# Design review: a minibinder against a BrnT family toxin

An arginine on a loop, just past a proline flanked by two aspartates, marks this site on the target, a BrnT family toxin from Bacillaceae. The binder has 81 residues and three helices. All structures and binding effects here are computed, not measured, and may be mistaken.

Target sequence: MFDWDRGNIEHIFQHDISPQEAEEAFYDPDRSIHHAHSGNRKIIGMTEDGRLLAIIYTKREKKIRPITGWDATETERKSYNRKRRQ

Starting binder: NEDLEEDRKLFGPEPEEERRQVLELRLPRSESKLRELEAAIARGESSRESRRRQSRLYRAIRRIKAALAAAAGGAAAAQQQ

Predicted complex (target, then binder):
């Protein structure tokens, strides 16, 4: 279950990512999880439209709280595609 | 420690059976989105953004179909025992 409020909704929209797109990335069965700064975590996941996103999130009260995100970098995209090819 | 284990269960690679089930549900949604986008483009509702979205949808659909074909081929081979 996702923890959305005005703060993180507005923040993720600043990166041209809707809350729905962020949630779709979490549901990508080929997603990967990575550690990020300050105890946060990062997923790399593809939306239903084929957009590959990196999403920084934390857990709050057993809910997933997306914080920010971006279109995957070239390095992140190569890593994501390499897992699938090999 | 326990939180990582739960995150892996929710957001790590799915078990192969669940992965196939999710992809089978996702495929028709993506195909429907592509069909509607192409219809809009045919009516003159085209933009640089919509064409980029069309390219991404096309590649996403091809990826899903290839993954489902590979799973079916591997499952068939394994089950011939």
């Amino acid at each position: 279950m996702f923890d959305w409020d005005r703060g993180n909704i507005e923040h993720i929209f600043q990166h041209d990512i809707s809350p729905q797109e962020a949630e779709e990335a979490f549901y990508d069965p080929d997603r990967s999880i990575h550690h990020a700064h300050s105890g946060n975590r990062k997923i790399i996941g593809m939306t239903e439209d084929g957009r590959l996103l990196a999403i920084i999130y934390t857990k709050r009260e057993k809910k997933i709280r997306p914080i920010t995100g971006w279109d995957a970098t070239e390095t992140e995209r190569k890593s994501y595609n390499r897992k699938r090819r090999q | 420690n326990e939180d990582l284990e739960e995150d892996r269960k929710l957001f790590g690679p799915e078990p192969e059976e669940e992965r196939r089930q999710v992809l089978e549900l996702r495929l028709p949604r993506s195909e429907s989105k592509l069909r509607e986008l192409e219809a809009a483009i045919a009516r003159g509702e085209s933009s640089r953004e919509s064409r980029r979205r069309q390219s991404r949808l096309y590649r996403a659909i091809r990826r899903i179909k290839a993954a489902l074909a590979a799973a079916a081929g591997g499952a068939a081979a394994a089950q011939q025992q």

The binder's first helix meets target R41 and K59, and the following loop lies against that arginine, target R31. Its other helices cover target P29, E48 and D49. Each trial mutates the reference, meaning the best design so far. Mutations always refer to the binder.

## Trial 1: P13L, E16P, R52E

The variant assessed here carries P13L, E16P and R52E, and its predicted binding is much stronger than the starting design's. Binder P13 only grazes target R31, whereas leucine rests against target Y27, P29 and R31. Added nonpolar burial is a plausible cause, though the other mutations, both without steady contacts, may contribute. This variant becomes the reference.

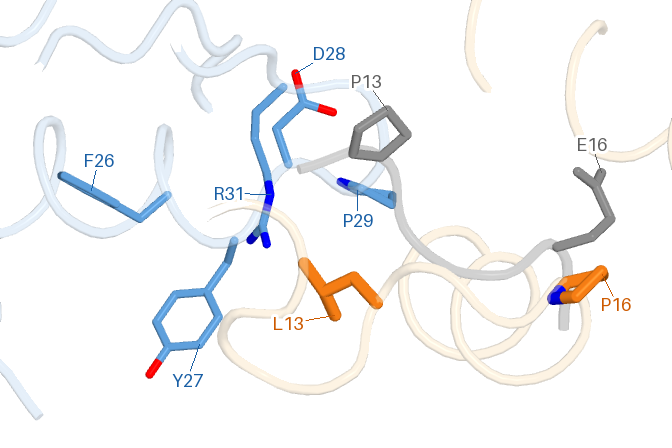
P13L and E16P with target Y27, P29 and R31, showing old side chains in gray, new ones in orange and target residues in blue. The close-ups each come from a single predicted structure, whose polar contacts are dashed; the text goes by what most predictions agree on, which may be fewer bonds.

## Trial 2: L4P, F11I, K33M

Next come L4P, F11I and K33M: binding is predicted to be far looser. Isoleucine still reaches target F2, F26 and Y27, but lacks a ring to match theirs. Methionine gives up salt bridges to target E48 and D49, and proline loses target H34 and may strain helix 1. The reference stands.

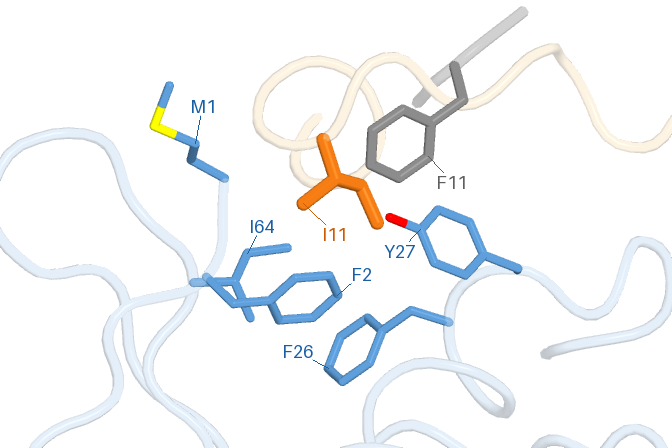
F11I among target M1, F2, F26, Y27 and I64.

## Trial 3: D3E, D7S, A67M

Once D3E, D7S and A67M are introduced, predicted binding becomes much weaker, and the set is dropped. No reliable pose emerges. In the reference, binder D7 pairs with target R41 and K59 and hydrogen-bonds to target Y57, while the other two positions hardly engage. Losing that carboxylate is the likeliest cause.

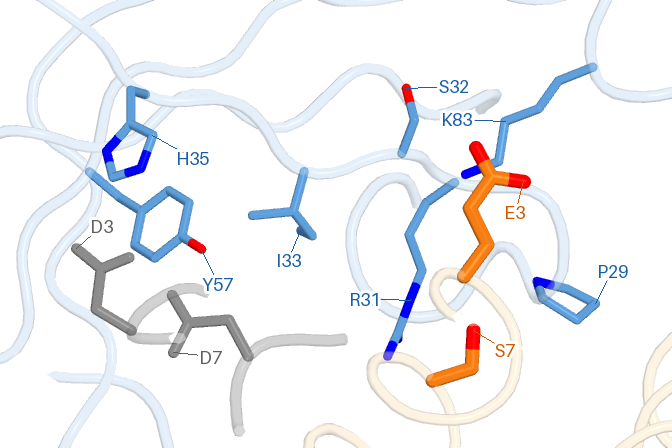
D7S and D3E, overlaid on the reference pose, with target I33, H35 and Y57.

## Trial 4: P16E, K33M, I64K

With P16E, K33M and I64K included, the binder is expected to fall far short of the reference, which stays. The variant cannot be placed with confidence. Of the replaced residues, only binder K33 has steady contacts, so its lost charge opposite target E48 and D49 is suspect. Effects on the fold are also possible.

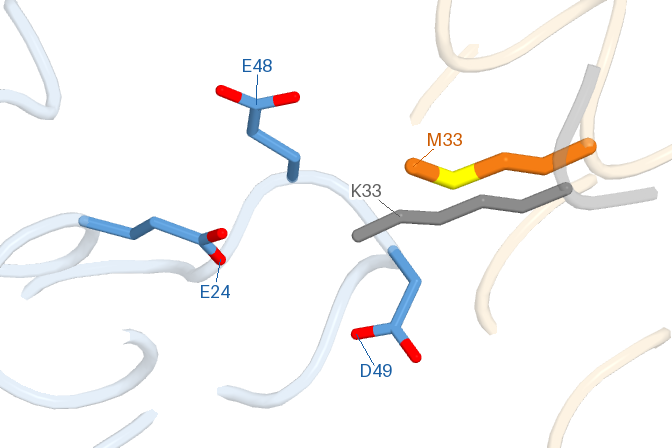
K33M with target E24, E48 and D49.

## Trial 5: L4P, L10I, K33M

Together, L4P, L10I and K33M render the binder less potent in the prediction, and none is kept. Proline loses the leucine's packing against target H34, H35 and R41. Position 10 loses target I64 and a backbone hydrogen bond to target R31, and methionine again replaces salt bridges with packing.

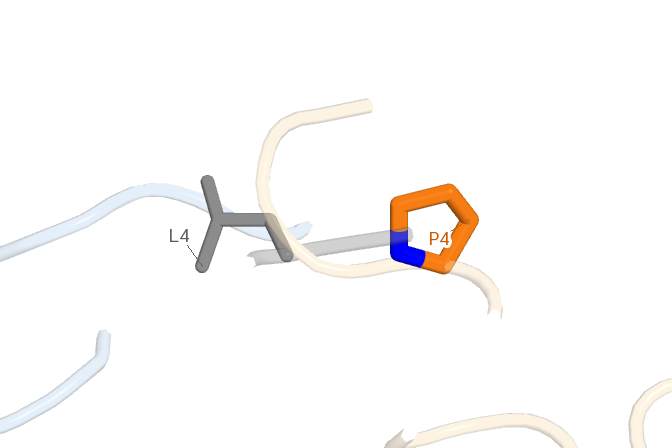
L4P, with no target residue near enough to draw.

## Trial 6: L4M, R19Y, R26F

With L4M, R19Y and R26F, predicted affinity drops sharply, so the reference holds. There is no dependable pose to inspect. In the reference, binder R19 pairs with target D30, and binder R26 hydrogen-bonds to the backbone of target M46 and T47. Tyrosine lacks the charge and phenylalanine the donors, which may explain the drop.

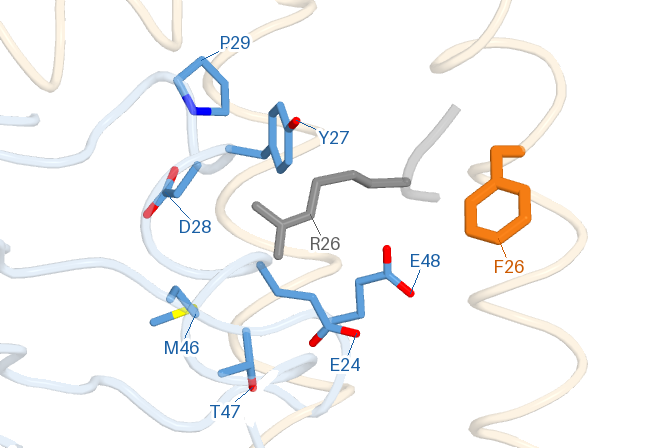
R26F, overlaid on the reference pose, with target E24, M46, T47 and E48.

## Trial 7: D7P, R19Q, R63S

This variant combines D7P, R19Q and R63S, and its modelled binding is far weaker. Proline forfeits the salt bridges to target R41 and K59, and glutamine the one to target D30. The pose shifts, with position 63 leaving target M46, Y80 and R84 to hydrogen-bond to target D30, apparently poor compensation. Nothing carries forward.

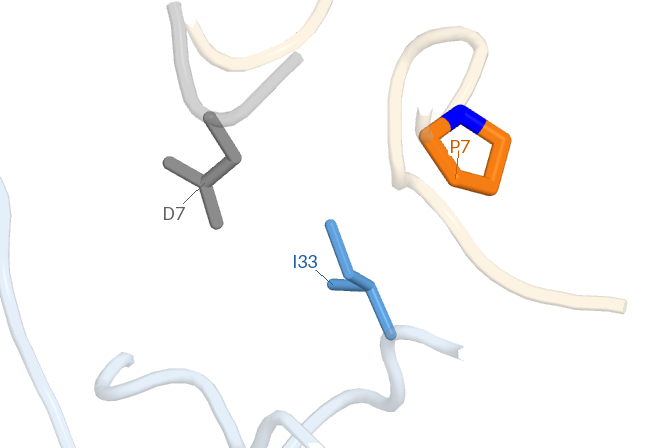
D7P beside target I33.

## Trial 8: K9R, E18V, L37V

For K9R, E18V and L37V, the prediction is tighter binding than the reference. The contacts do not explain it: position 9 only brushes target R31 before and after, and the other two have no steady partner. All three enter the reference.

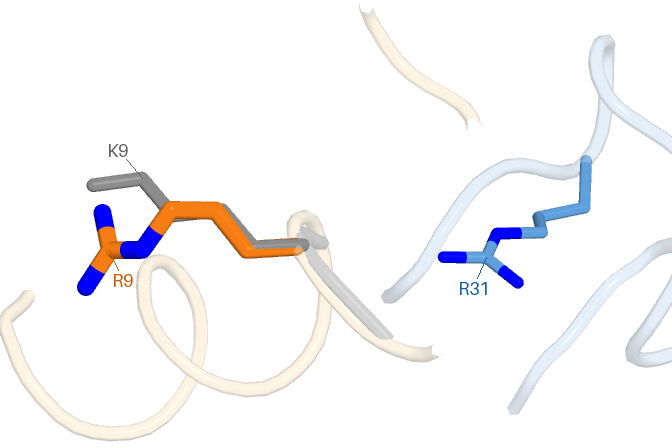
K9R beside target R31.

## Trial 9: E14D, P15K, E31Q

Once E14D, P15K and E31Q are in place, computed binding is neither clearly tighter nor weaker. None of these positions holds a steady target contact with either side chain, which fits the flat result. The reference is unchanged.

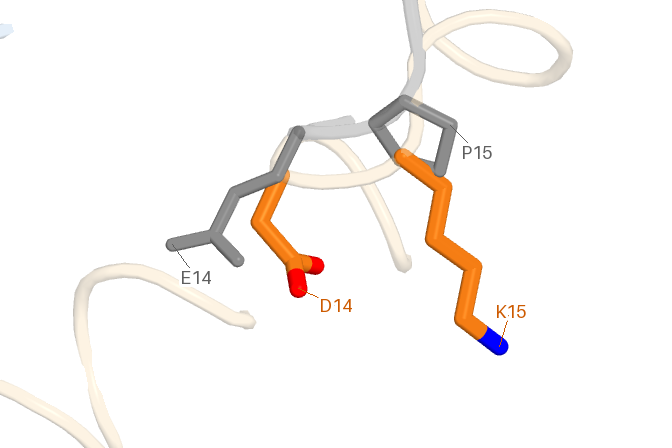
E14D and P15K, with no target residue in drawing range.

## Trial 10: F11I, K33M, R56E

As long as it carries F11I, K33M and R56E, the binder is predicted to trail the reference badly, and the set is discarded. No credible pose is found. The mutations remove a ring from the target's aromatic patch and two positive charges near target E48 and D49, which may also repel the new glutamate.

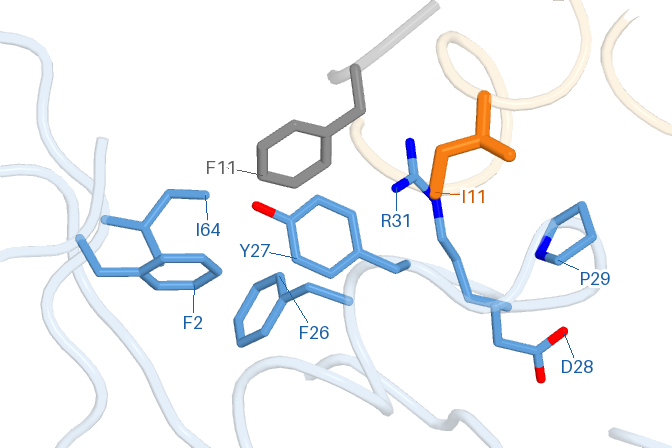
F11I, overlaid on the reference pose, with target F2, F26, Y27 and I64.

## Trial 11: L13I, E38Q, R43Q

L13I, E38Q and R43Q leave predicted binding about the same. Isoleucine keeps the leucine's contacts with target Y27, P29 and R31, suggesting that either aliphatic shape fits. Positions 38 and 43 remain without steady contacts. The reference is retained.

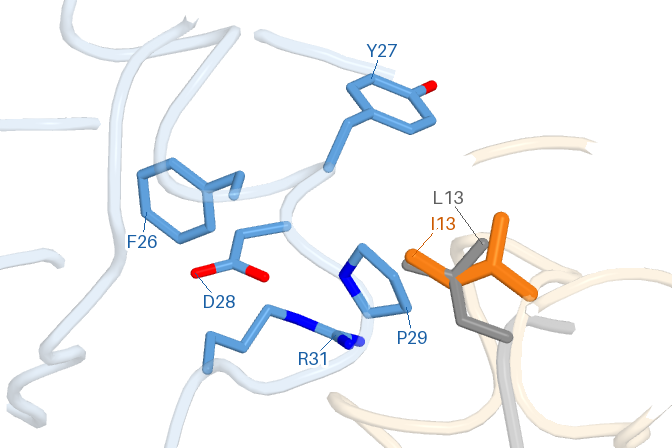
L13I with target Y27, P29 and R31.

## Trial 12: N1Q, E6K, R26Y

Given N1Q, E6K and R26Y, affinity is expected to decrease greatly, and none is adopted. The pose is uncertain, leaving only the old contacts as a guide. E6K turns a salt-bridge partner of target K59 into a like charge, and tyrosine probably cannot reproduce the arginine's bonds to the backbone of target M46 and T47.

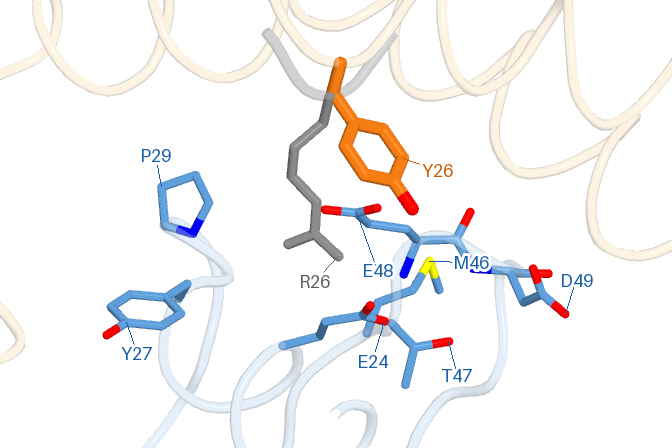
R26Y, overlaid on the reference pose, with target M46, T47 and E48.

## Trial 13: P15K, R29N, Y58R

Under assessment here are P15K, R29N and Y58R, and predicted binding is stronger. Asparagine trades a salt bridge with target E48 for a hydrogen bond, while positions 15 and 58 have no steady contacts. Elsewhere, binder D7, R8 and R26 gain hydrogen bonds involving backbone, perhaps offsetting salt bridges lost to target K59 and D49. No single mutation can be credited, and all three join the reference.

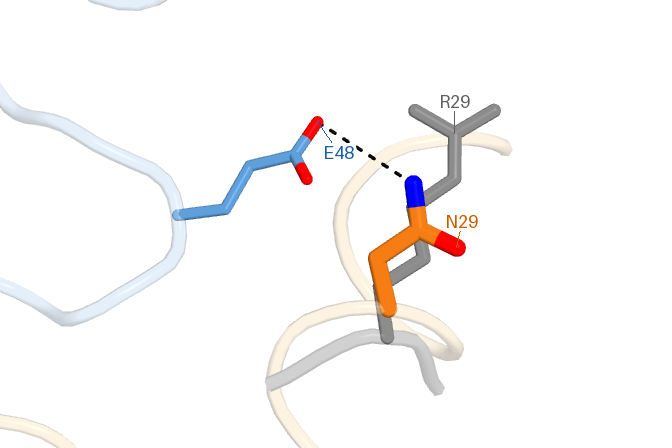
R29N beside target E48.

## Trial 14: D7Y, F11I, R56Q

Next are D7Y, F11I and R56Q: modelled binding is far looser, with no trustworthy pose. The set removes the acid that pairs with target R41 and K59, the ring against target F26 and Y27, and a salt bridge to target D49. Any of these could matter, and the reference stays.

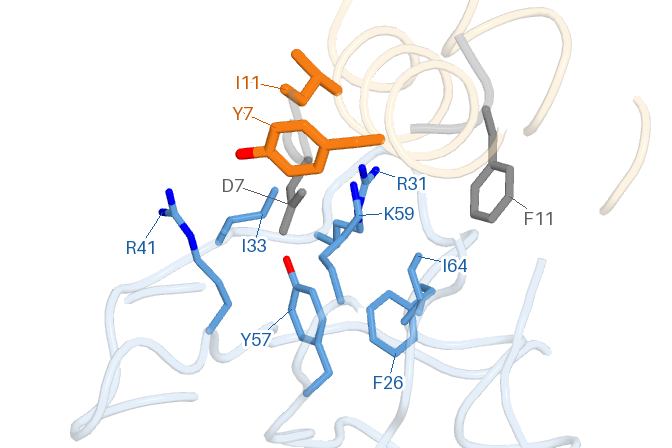
D7Y and F11I with target F26, R41, Y57 and K59.

## Trial 15: L4A, L13I, R19E

Once L4A, L13I and R19E are made, the design is predicted to bind much more weakly and is set aside. Its pose is unresolved. Since L13I is tolerated in trial 11, suspicion falls on the others: alanine offers target H34 and H35 less surface, and glutamate would face the like charge of target D30.

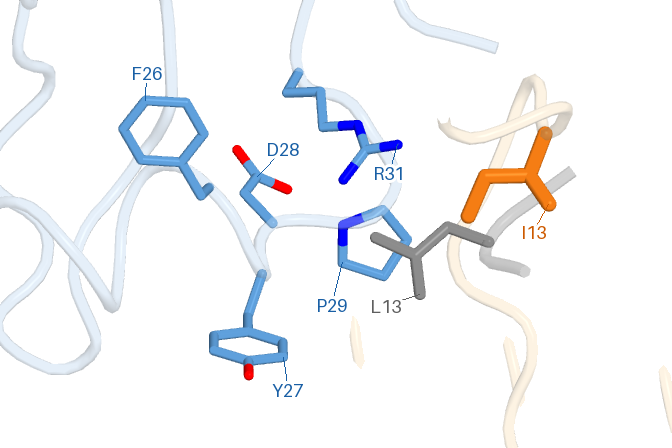
L13I, overlaid on the reference pose, with target Y27, P29 and R31.

## Trial 16: L10R, R56D, R63I

With L10R, R56D and R63I present, the binder is expected to underperform the reference by a wide margin. Position 10 loses target R31 and I64, and the pose shifts. The aspartate, possibly repelled by target D49, pairs with target R77, while position 63 moves from target Y80 and N81 to D30. None is kept.

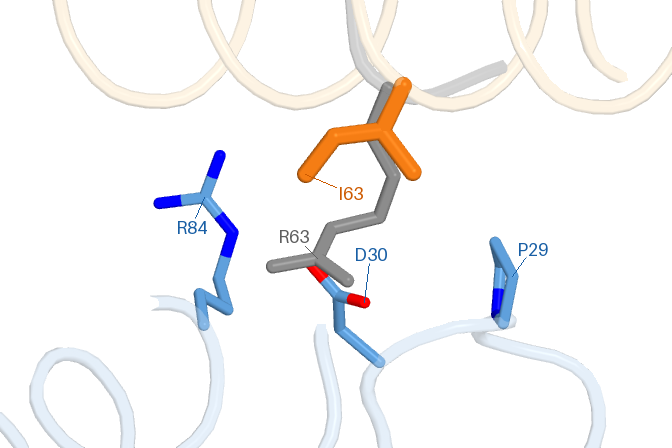
R63I with target P29, D30 and R84.

## Trial 17: L4I, F11A, L13F

L4I, F11A and L13F make the binder far less potent in the model, so the reference stands. Positions 4 and 13 keep their partners and add target I33 and D28, respectively. Alanine, however, loses target F2 and F26 and scarcely reaches Y27. The vacated aromatic patch is the likeliest explanation.

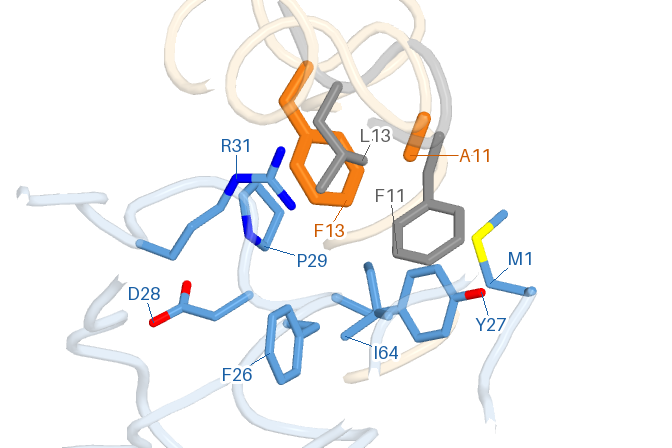
L13F and F11A with target F26, Y27, D28 and P29.

## Trial 18: L13I, S30L, K33M

In the case of L13I, S30L and K33M, predicted affinity decreases, and the set is not adopted. Position 13 keeps its contacts. Leucine loses the serine's hydrogen bond to the backbone of target E48, and both it and methionine lie against target D49. Nonpolar groups probably suit this acidic loop poorly.

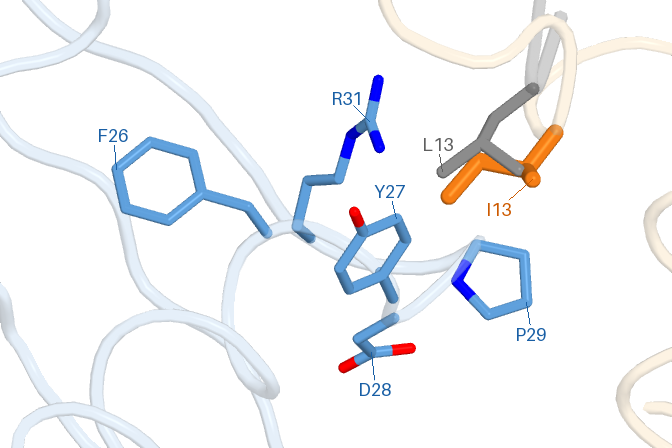
L13I with target F26, Y27, P29 and R31.

## The resulting design

The best design is that of trial 13, predicted to bind far better than the start, with a confidently modelled interface. It carries K9R, P13L, P15K, E16P, E18V, R29N, L37V, R52E and Y58R.

Final binder: NEDLEEDRRLFGLEKPEVRRQVLELRLPNSESKLREVEAAIARGESSRESRERQSRLRRAIRRIKAALAAAAGGAAAAQQQ

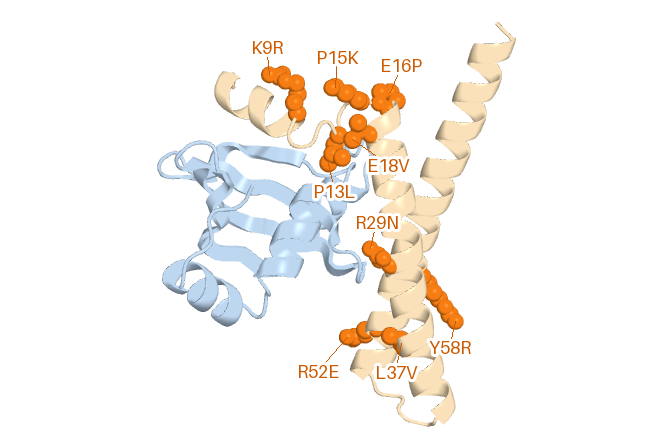
The whole complex, with the target in pale blue, the binder in pale orange and side chains changed from the start as orange spheres.

## What this target wants

The predictions favor a hydrophobic binder loop: phenylalanine at 11 against target F2, F26 and Y27, and leucine or isoleucine at 13 over target Y27, P29 and R31. Binder leucines 4 and 10 add packing nearby.

Around that loop they favor matched polar groups. Binder D7 supplies an acid for target R41 and K59, binder R19 a base for target D30, and binder R26 donors for the target's backbone. Target E48 and D49 are best met by binder K33, R53 and R56 with the small polar N29 and S30, while binder R63 reaches target Y80 and N81.

The predictions disfavor proline in helix 1, smaller side chains at 11, aromatics at 26, methionine at 33, and removing or reversing the charge at 7, 19 or 56. Because mutations are always tried in groups, each preference is an inference, firmest where it recurs with different partners.